Client: My target is a DUF7832 domain-containing protein from Methylococcaceae. How does my starting nanobody sit on it?

Target sequence: MSYDQGYWHTDECSKQGLPEENAATHIAVYVLWCIKRNFLSDEMEQLDPEALRQVRGGQLSAAQYFENSMDWKFGEWCLNDAGNQFTLAYYDNYLADIYQYFPSIVYGKWSELDANSVTEFLDSKYLDFTQGKFRKKKPWWRFW

Starting nanobody: EVQLVESGGGLVQAGGSLRLSCVASGITSGMIYMAWYRQPPGNERDWVATIFRDRTVYADSVKGRFTVSRDNAKNTLYLQMNSLEPEDTATYYCWDHYNEIWGQGTLVTVSS

Predicted starting complex, target first:
């Protein structure tokens, strides 16, 4: 089951006159955070280990990794149990939160974003989740 | 309509072999991103093996014993299972990552 796909956002990204590759920037930032947290599943760790090593070493962007190694699809099979427990609870709120607090990453160019600010924000949300403070903030609906 | 149908499950003694098949109907994508999962009795689904493009990857518990392959002309994914152990007892499911669909499963029982 997919949480998100770059393909789901290409029409809206194009309507805004932006490069198609920008359709998945917000997903790639979340994926980068999952990589930093060691939330990838065994399956995902084994599919393209050279690319993962390059992402962890800073030689390959998470945007390129998400497109080329994950086929622009982010779903339950990508994460281990810890990653899925959080992502199932939070991802609908993540889409609302990035629109509200980090609008520049929505269809933003990867090379121009401050990924660290978003991953620090996600660390804060994950901490809240582990402390039992986390709730859904609003019903999910798709803008794109 | 896309459907996946697994077959080839059954009862086998430890050390034995089975070959599972997953036939895809209504799909023409070439089975680019396919996987096998299994669900042991009373447990959650576990990843077994994946084909992605020209790569095959395996869970550590099955490496060297299981082989995933596909025949695109027949729209069929295979899982060859050798040196079966009682721990391999599970319902085996075919998963299509591209269409995000499961098969119905086929039961494999490995007796000691």
């Amino acid at each position: 089951m997919s949480y998100d796909q770059g393909y789901w956002h290409t029409d809206e990204c194009s309507k805004q006159g932006l490069p198609e590759e920008n359709a998945a920037t917000h997903i790639a930032v979340y994926v980068l955070w999952c990589i930093k947290r060691n939330f990838l599943s065994d399956e995902m760790e084994q599919l393209d280990p050279e690319a993962l090593r390059q992402v962890r070493g800073g030689q390959l962007s998470a945007a390129q990794y998400f497109e080329n190694s994950m086929d622009w699809k982010f779903g339950e099979w990508c994460l281990n149990d810890a990653g899925n427990q959080f992502t199932l609870a939070y991802y609908d709120n993540y889409l609302a939160d990035i629109y509200q607090y980090f609008p520049s990453i929505v269809y933003g160019k990867w090379s121009e974003l401050d990924a660290n600010s978003v991953t620090e924000f996600l660390d804060s949300k994950y901490l809240d989740f582990t402390q039992g403070k986390f709730r859904k903030k609003k019903p999910w609906w798709r803008f794109w | 309509e896309v459907q996946l149908v697994e077959s080839g499950g059954g009862l086998v003694q430890a050390g034995g072999s089975l070959r599972l098949s997953c036939v895809a109907s209504g799909i023409t994508s070439g089975m680019i991103y396919m996987a096998w999962y299994r669900q042991p009795p009373g447990n959650e689904r576990d990843w077994v093996a994946t084909i992605f493009r020209d790569r095959t990857v395996y869970a550590d518990s099955v490496k060297g014993r299981f082989t995933v392959s596909r025949d695109n002309a027949k729209n069929t994914l295979y899982l060859q299972m050798n040196s079966l152990e009682p721990e391999d007892t599970a319902t085996y499911y075919c998963w299509d990552h591209y269409n995000e669909i499961w098969g119905q499963g086929t039961l494999v029982t490995v007796s000691s």

Consultant: Every structure and binding change here is a computational prediction, not an observation. Numbering runs sequentially along each chain, without an antibody scheme.

The binder's Tyr37, Thr50 and His97 hydrogen-bond to the target's Glu43, on a helix that framework Trp47 also covers. Binder Tyr33, Phe52 and Val57 gather around target Leu47, while Arg53 and Arg55 form salt bridges with target Asp71 and Asp48. In CDR3, Trp95 and His97 lie against target Trp77, and Glu100 reaches the target's N-terminus.

Client: True or false: F52M+R55S+Y58D+E100M changes binding very little.

Consultant: False; predicted binding deteriorates sharply, with no reliable pose. Serine cannot reproduce Arg55's salt bridge to target Asp48, and methionine is a poor substitute for Glu100's hydrogen bonds to target Ser2 and Gln5. Either loss could contribute, but neither is isolated.

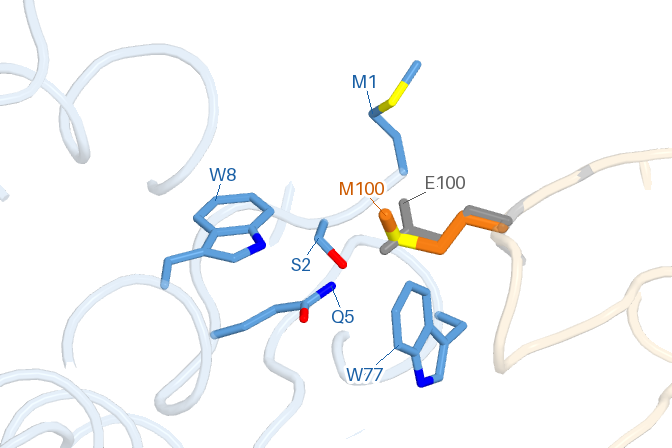
E100M overlaid on the earlier pose near target Met1, Ser2, Gln5 and Trp77, with the old side chain gray, the new orange and target residues blue. Throughout, dashed lines are the polar contacts of just the one model drawn; the text goes by what most predictions agree on, which may be fewer bonds.

Client: Is binding gained or reduced with A35Y+F52N+Y58T+E100V?

Consultant: Greatly reduced, in a prediction that settles on no clear pose. Asparagine removes the CDR2 ring lying against target Leu47 and Asp71, and valine has no polar group for the N-terminus. Tyrosine may also crowd the spot where Ala35 only grazes target Glu43.

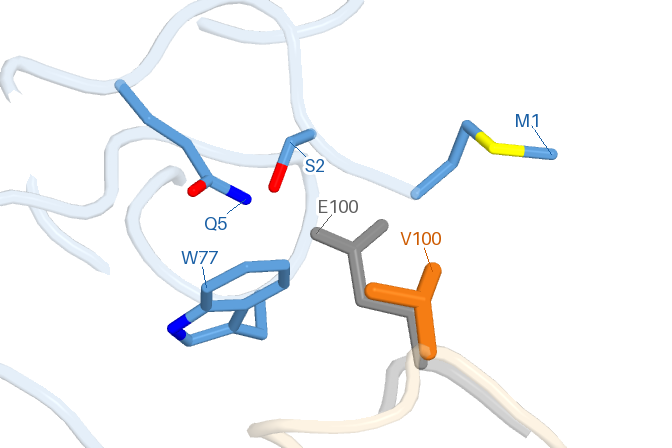
E100V overlaid on the earlier pose near target Met1, Ser2, Gln5 and Trp77.

Client: What would you expect from V57F+A59H+Y98S+E100H?

Consultant: Expect much weaker binding; the placement becomes uncertain. Binder Val57 and Ala59 lie by target Gln46, where larger rings may not fit, and Glu100 loses its carboxylate. Tyr98 bonds to target Lys73 through its backbone, which serine could in principle still do.

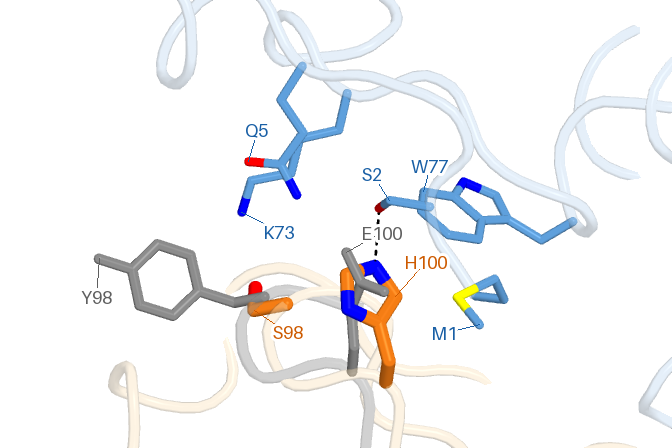
E100H+Y98S overlaid on the earlier pose near target Ser2, Gln5, Lys73 and Trp77.

Client: How does Y33R+H97Y alter recognition of the target?

Consultant: Predicted recognition improves, making this the current lead. In CDR1, Arg33 trades tyrosine's contact with target Leu47 for a salt bridge to Glu43. Tyr97 keeps histidine's hydrogen bond to target Glu43 and its contact with Trp77. A positive charge plausibly suits this acidic surface, although the mutations share the credit. Elsewhere, binder Tyr37 loses its hydrogen bond and Arg55 draws away from target Asp48.

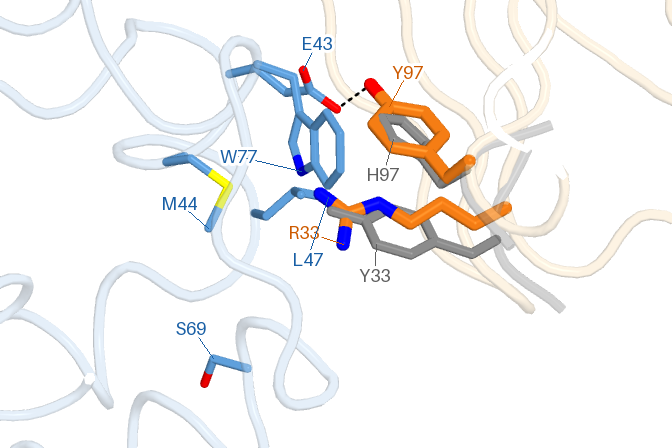
Y33R+H97Y beside target Glu43, Leu47 and Trp77.

Client: True or false: compared with the current lead, R55K makes little difference.

Consultant: False; modelled binding improves, and the mutation stays. Like arginine, Lys55 hydrogen-bonds to the backbone of target Leu47, but it also restores the salt bridge to Asp48. The charge is unchanged, so lysine's geometry probably fits better here.

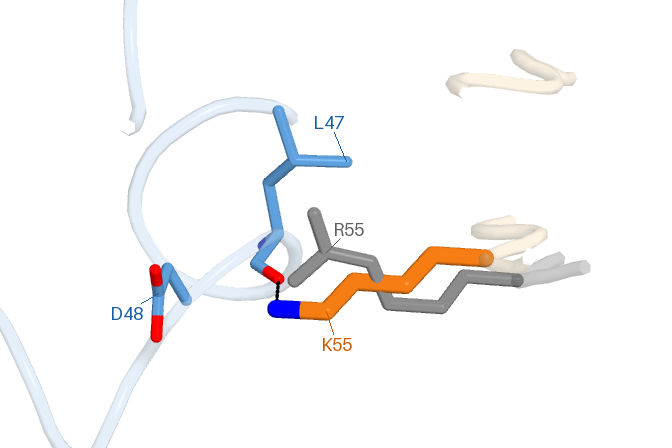
R55K beside target Leu47 and Asp48.

Client: Does F52N+V57Y+Y58H+Y97F gain or reduce binding?

Consultant: It reduces predicted binding heavily, and the pose shifts. Asn52 hardly reaches target Leu47. Phe97 rests against target Asp71, Lys73 and Trp77 but lacks the hydroxyl that bonded to Glu43. Tyr57 and His58 keep their predecessors' contacts, while binder Lys55 loses both polar links.

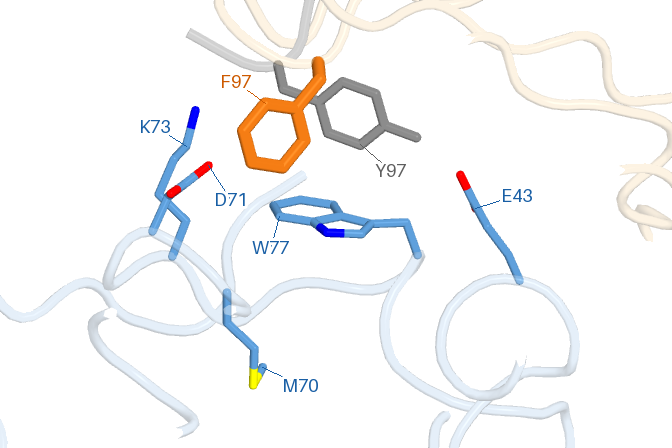
Y97F among target Glu43, Asp71, Lys73 and Trp77.

Client: What should I expect from Y97P+Y98H?

Consultant: Expect far weaker binding, with no dependable pose. Proline offers neither a hydroxyl for target Glu43 nor an aromatic face for Trp77. It may also distort the CDR3 backbone, through which both positions bond to target Lys73.

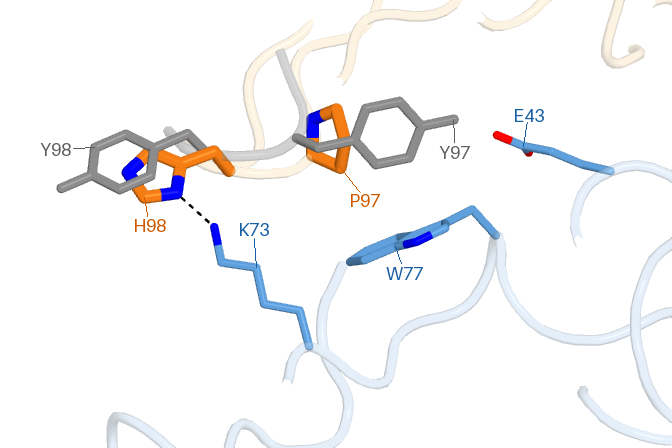
Y97P+Y98H beside target Glu43, Lys73 and Trp77.

Client: What does T50R+F52L+Y58N+Y98I do to recognition?

Consultant: Predicted recognition worsens severely, leaving the placement unresolved. Arginine might seem a natural partner for target Glu43, but Thr50 already hydrogen-bonds to it at close range, so a long side chain may lack room. Leucine also gives up Phe52's flat surface against target Leu47.

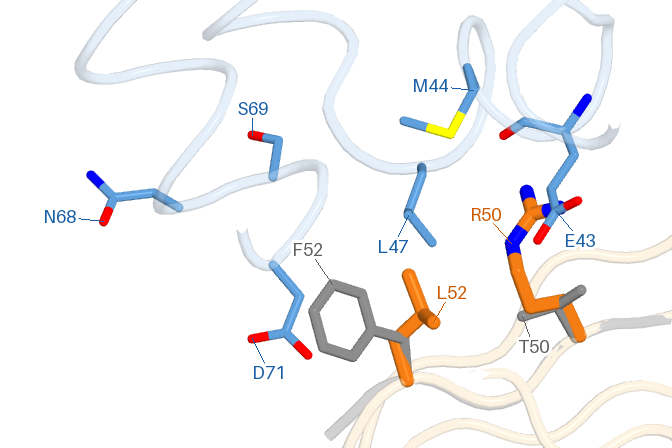
F52L+T50R overlaid on the earlier pose near target Glu43, Leu47 and Asp71.

Client: True or false: G30N+Y98D+N99K leaves binding about the same.

Consultant: False; computed binding improves, and all three enter the current lead. Asp98 replaces a backbone hydrogen bond to target Lys73 with a salt bridge, and binder Lys63 regains a hydrogen bond to target Gln46. Positions 30 and 99 make no lasting contact before or after, so the charge pair is the likeliest explanation, though it is not isolated.

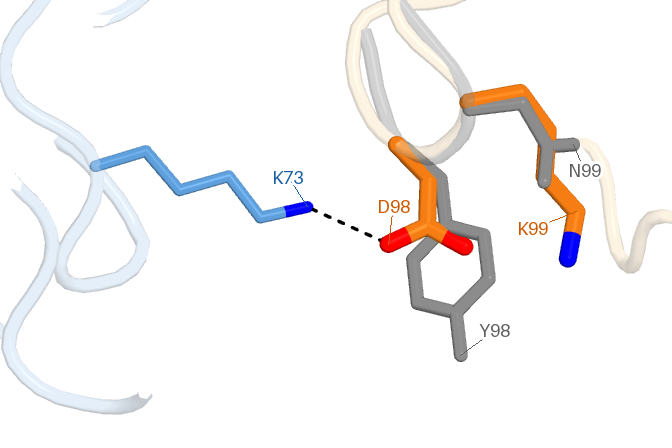
Y98D+N99K near target Lys73.

Client: Is binding gained or reduced with R33K+V57M+Y97Q+E100F?

Consultant: Reduced substantially, the prediction says, and no trustworthy pose emerges. Lys33 keeps the charge that paired with target Glu43, but Gln97 has no ring for Trp77, and phenylalanine's side chain cannot hydrogen-bond to Ser2 or Gln5.

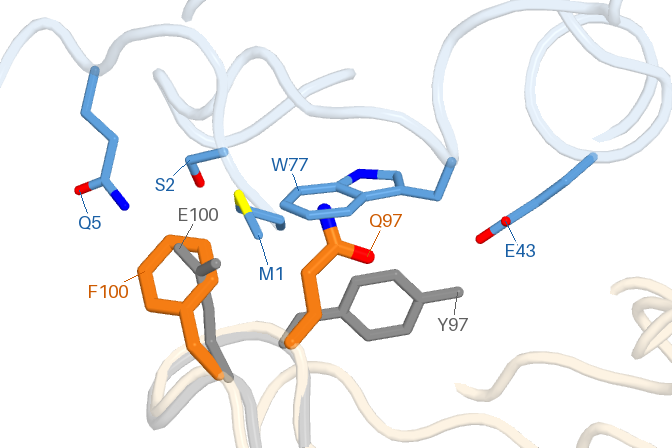
E100F+Y97Q overlaid on the earlier pose near target Ser2, Gln5, Glu43 and Trp77.

Client: What would you expect with K55W+A59R+W95S?

Consultant: Expect much weaker binding, without a well-defined complex. Trp55 removes the charge facing target Asp48, and Ser95 strips a large aromatic surface from target Trp77. Ala59 has no persistent contact, so arginine's part is unclear.

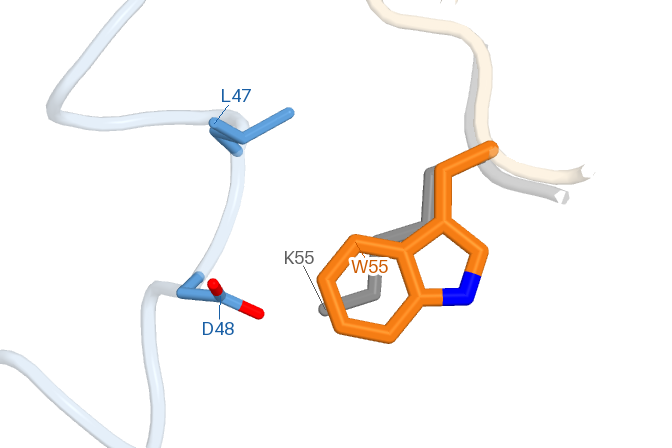
K55W overlaid on the earlier pose near target Leu47 and Asp48.

Client: How does R53G alone affect recognition?

Consultant: Modelled recognition worsens, so the current lead stands. Arg53 by now only brushes target Asp71, and glycine makes no lasting contact. Binder Arg33 switches its salt bridge from target Glu43 to Asp71; at Glu43, Thr50 loosens and Tyr37 regains its hydrogen bond. These trades do not clearly explain the decline.

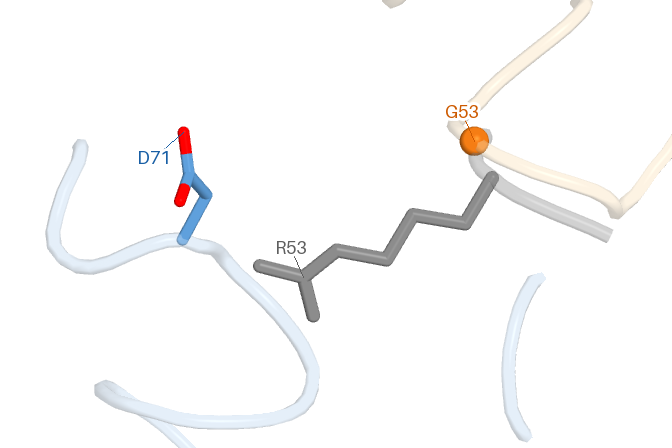
R53G near target Asp71.

Client: True or false: K55H+V57I+Y58L+W95Y barely changes binding.

Consultant: False; predicted binding deteriorates badly, and the pose is indeterminate. Histidine, mostly uncharged, is a poor stand-in for Lys55 opposite target Asp48. Tyr95 offers target Trp77 a smaller ring, and Ile57 adds bulk beside Gln46 and Leu47.

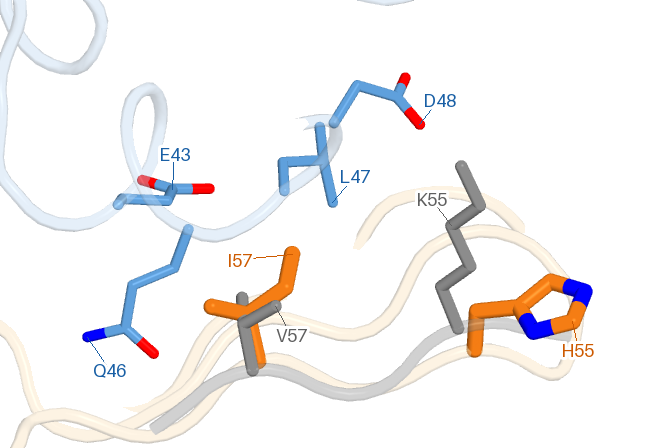
V57I+K55H overlaid on the earlier pose near target Gln46, Leu47 and Asp48.

Client: Is binding gained or reduced with M31L+R53G+T56I+V57A?

Consultant: Gained, by the prediction, and this candidate becomes the current lead. Ala57 still nestles against target Gln46 and Leu47, while Leu31, Gly53 and Ile56 have no stable contacts. Binder Arg33 again moves to target Asp71, now close to the like charge of Lys73, and Tyr58 loses its backbone bond to target Gln46. Since R53G alone is unfavorable, its companions apparently compensate. The smaller Ala57 may seat CDR2 better, but the contacts do not establish that.

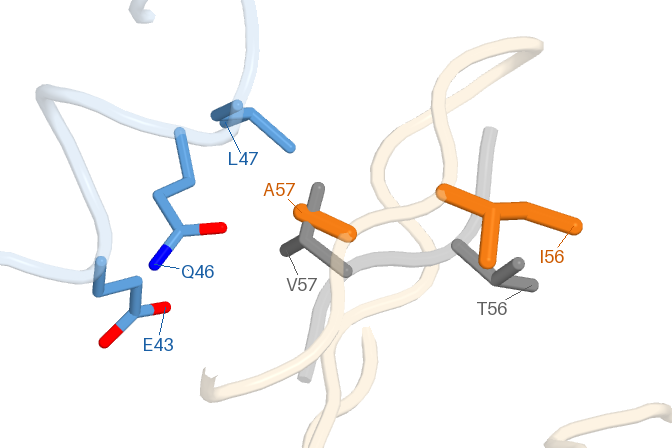
V57A+T56I near target Glu43, Gln46 and Leu47.

Client: What would you expect from F52Y+A57L?

Consultant: Expect far weaker binding. Tyr52 gains a hydrogen bond to target Asp71 but loses contact with Met70, and Leu57 touches the same residues as alanine. Binder Lys55 and Tyr58 recover hydrogen bonds, while Arg33 and Lys55 fit less closely against target Asp71 and Asp48. Crowding is possible, but the contacts do not account for so large a drop.

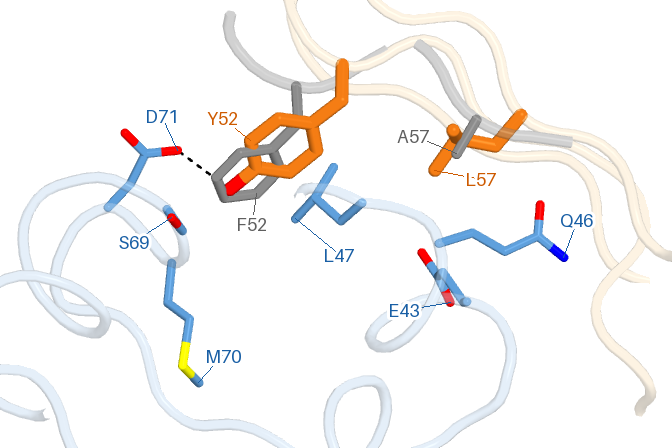
F52Y+A57L among target Gln46, Leu47, Met70 and Asp71.

Client: How does Y97F+E100I change recognition?

Consultant: Predicted recognition worsens greatly. Phe97 keeps its contact with target Trp77 but loses the hydrogen bond to Glu43. Ile100 only skims target Ser2 and Trp77, giving up the N-terminal hydrogen bonds. Binder Thr50 settles closer to target Glu43, apparently too little to offset the missing polar groups.

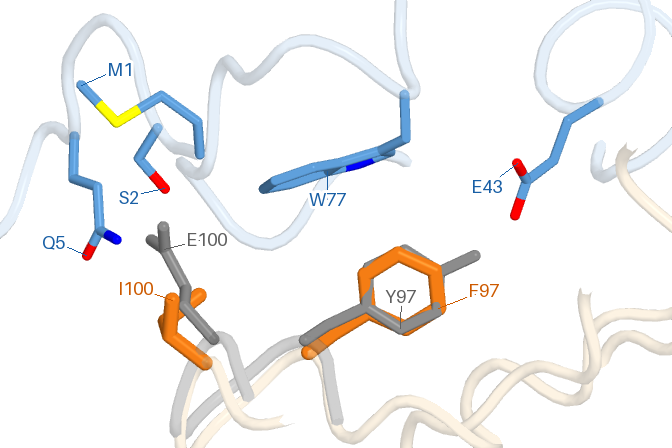
E100I+Y97F beside target Ser2, Gln5, Glu43 and Trp77.

Client: Which design comes out best overall?

Consultant: The current lead, carrying G30N+M31L+Y33R+R53G+R55K+T56I+V57A+H97Y+Y98D+N99K. It is predicted to bind far better than the starting nanobody, with a confidently modelled interface.

Final nanobody: EVQLVESGGGLVQAGGSLRLSCVASGITSNLIRMAWYRQPPGNERDWVATIFGDKIAYADSVKGRFTVSRDNAKNTLYLQMNSLEPEDTATYYCWDYDKEIWGQGTLVTVSS

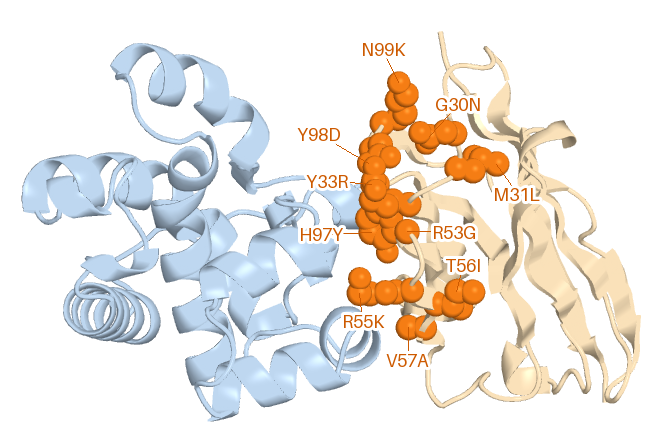
The final complex, with the target pale blue, the binder pale orange and side chains that differ from the start as orange spheres.

Client: So what does this target want from a binder?

Consultant: The predictions favor hydrogen-bond donors around target Glu43, supplied by binder Tyr37, Thr50 and Tyr97. They favor aromatic cover too: Trp47 over that helix, Phe52 against target Leu47 and Met70, and Trp95 and Tyr97 against target Trp77. Position 57 does well with a small side chain.

Charges should be complementary, with binder Arg33 at target Asp71, Lys55 near Asp48 and Asp98 at Lys73. Binder Glu100 supplies the polar group for target Ser2 and Gln5.

Avoid enlarging position 57, removing the charge at 55 or the hydroxyl at 97, and replacing Phe52, Trp95 or Glu100. Every candidate doing so has much weaker predicted binding, but each carries several mutations, so these cautions are inferred from patterns rather than shown position by position.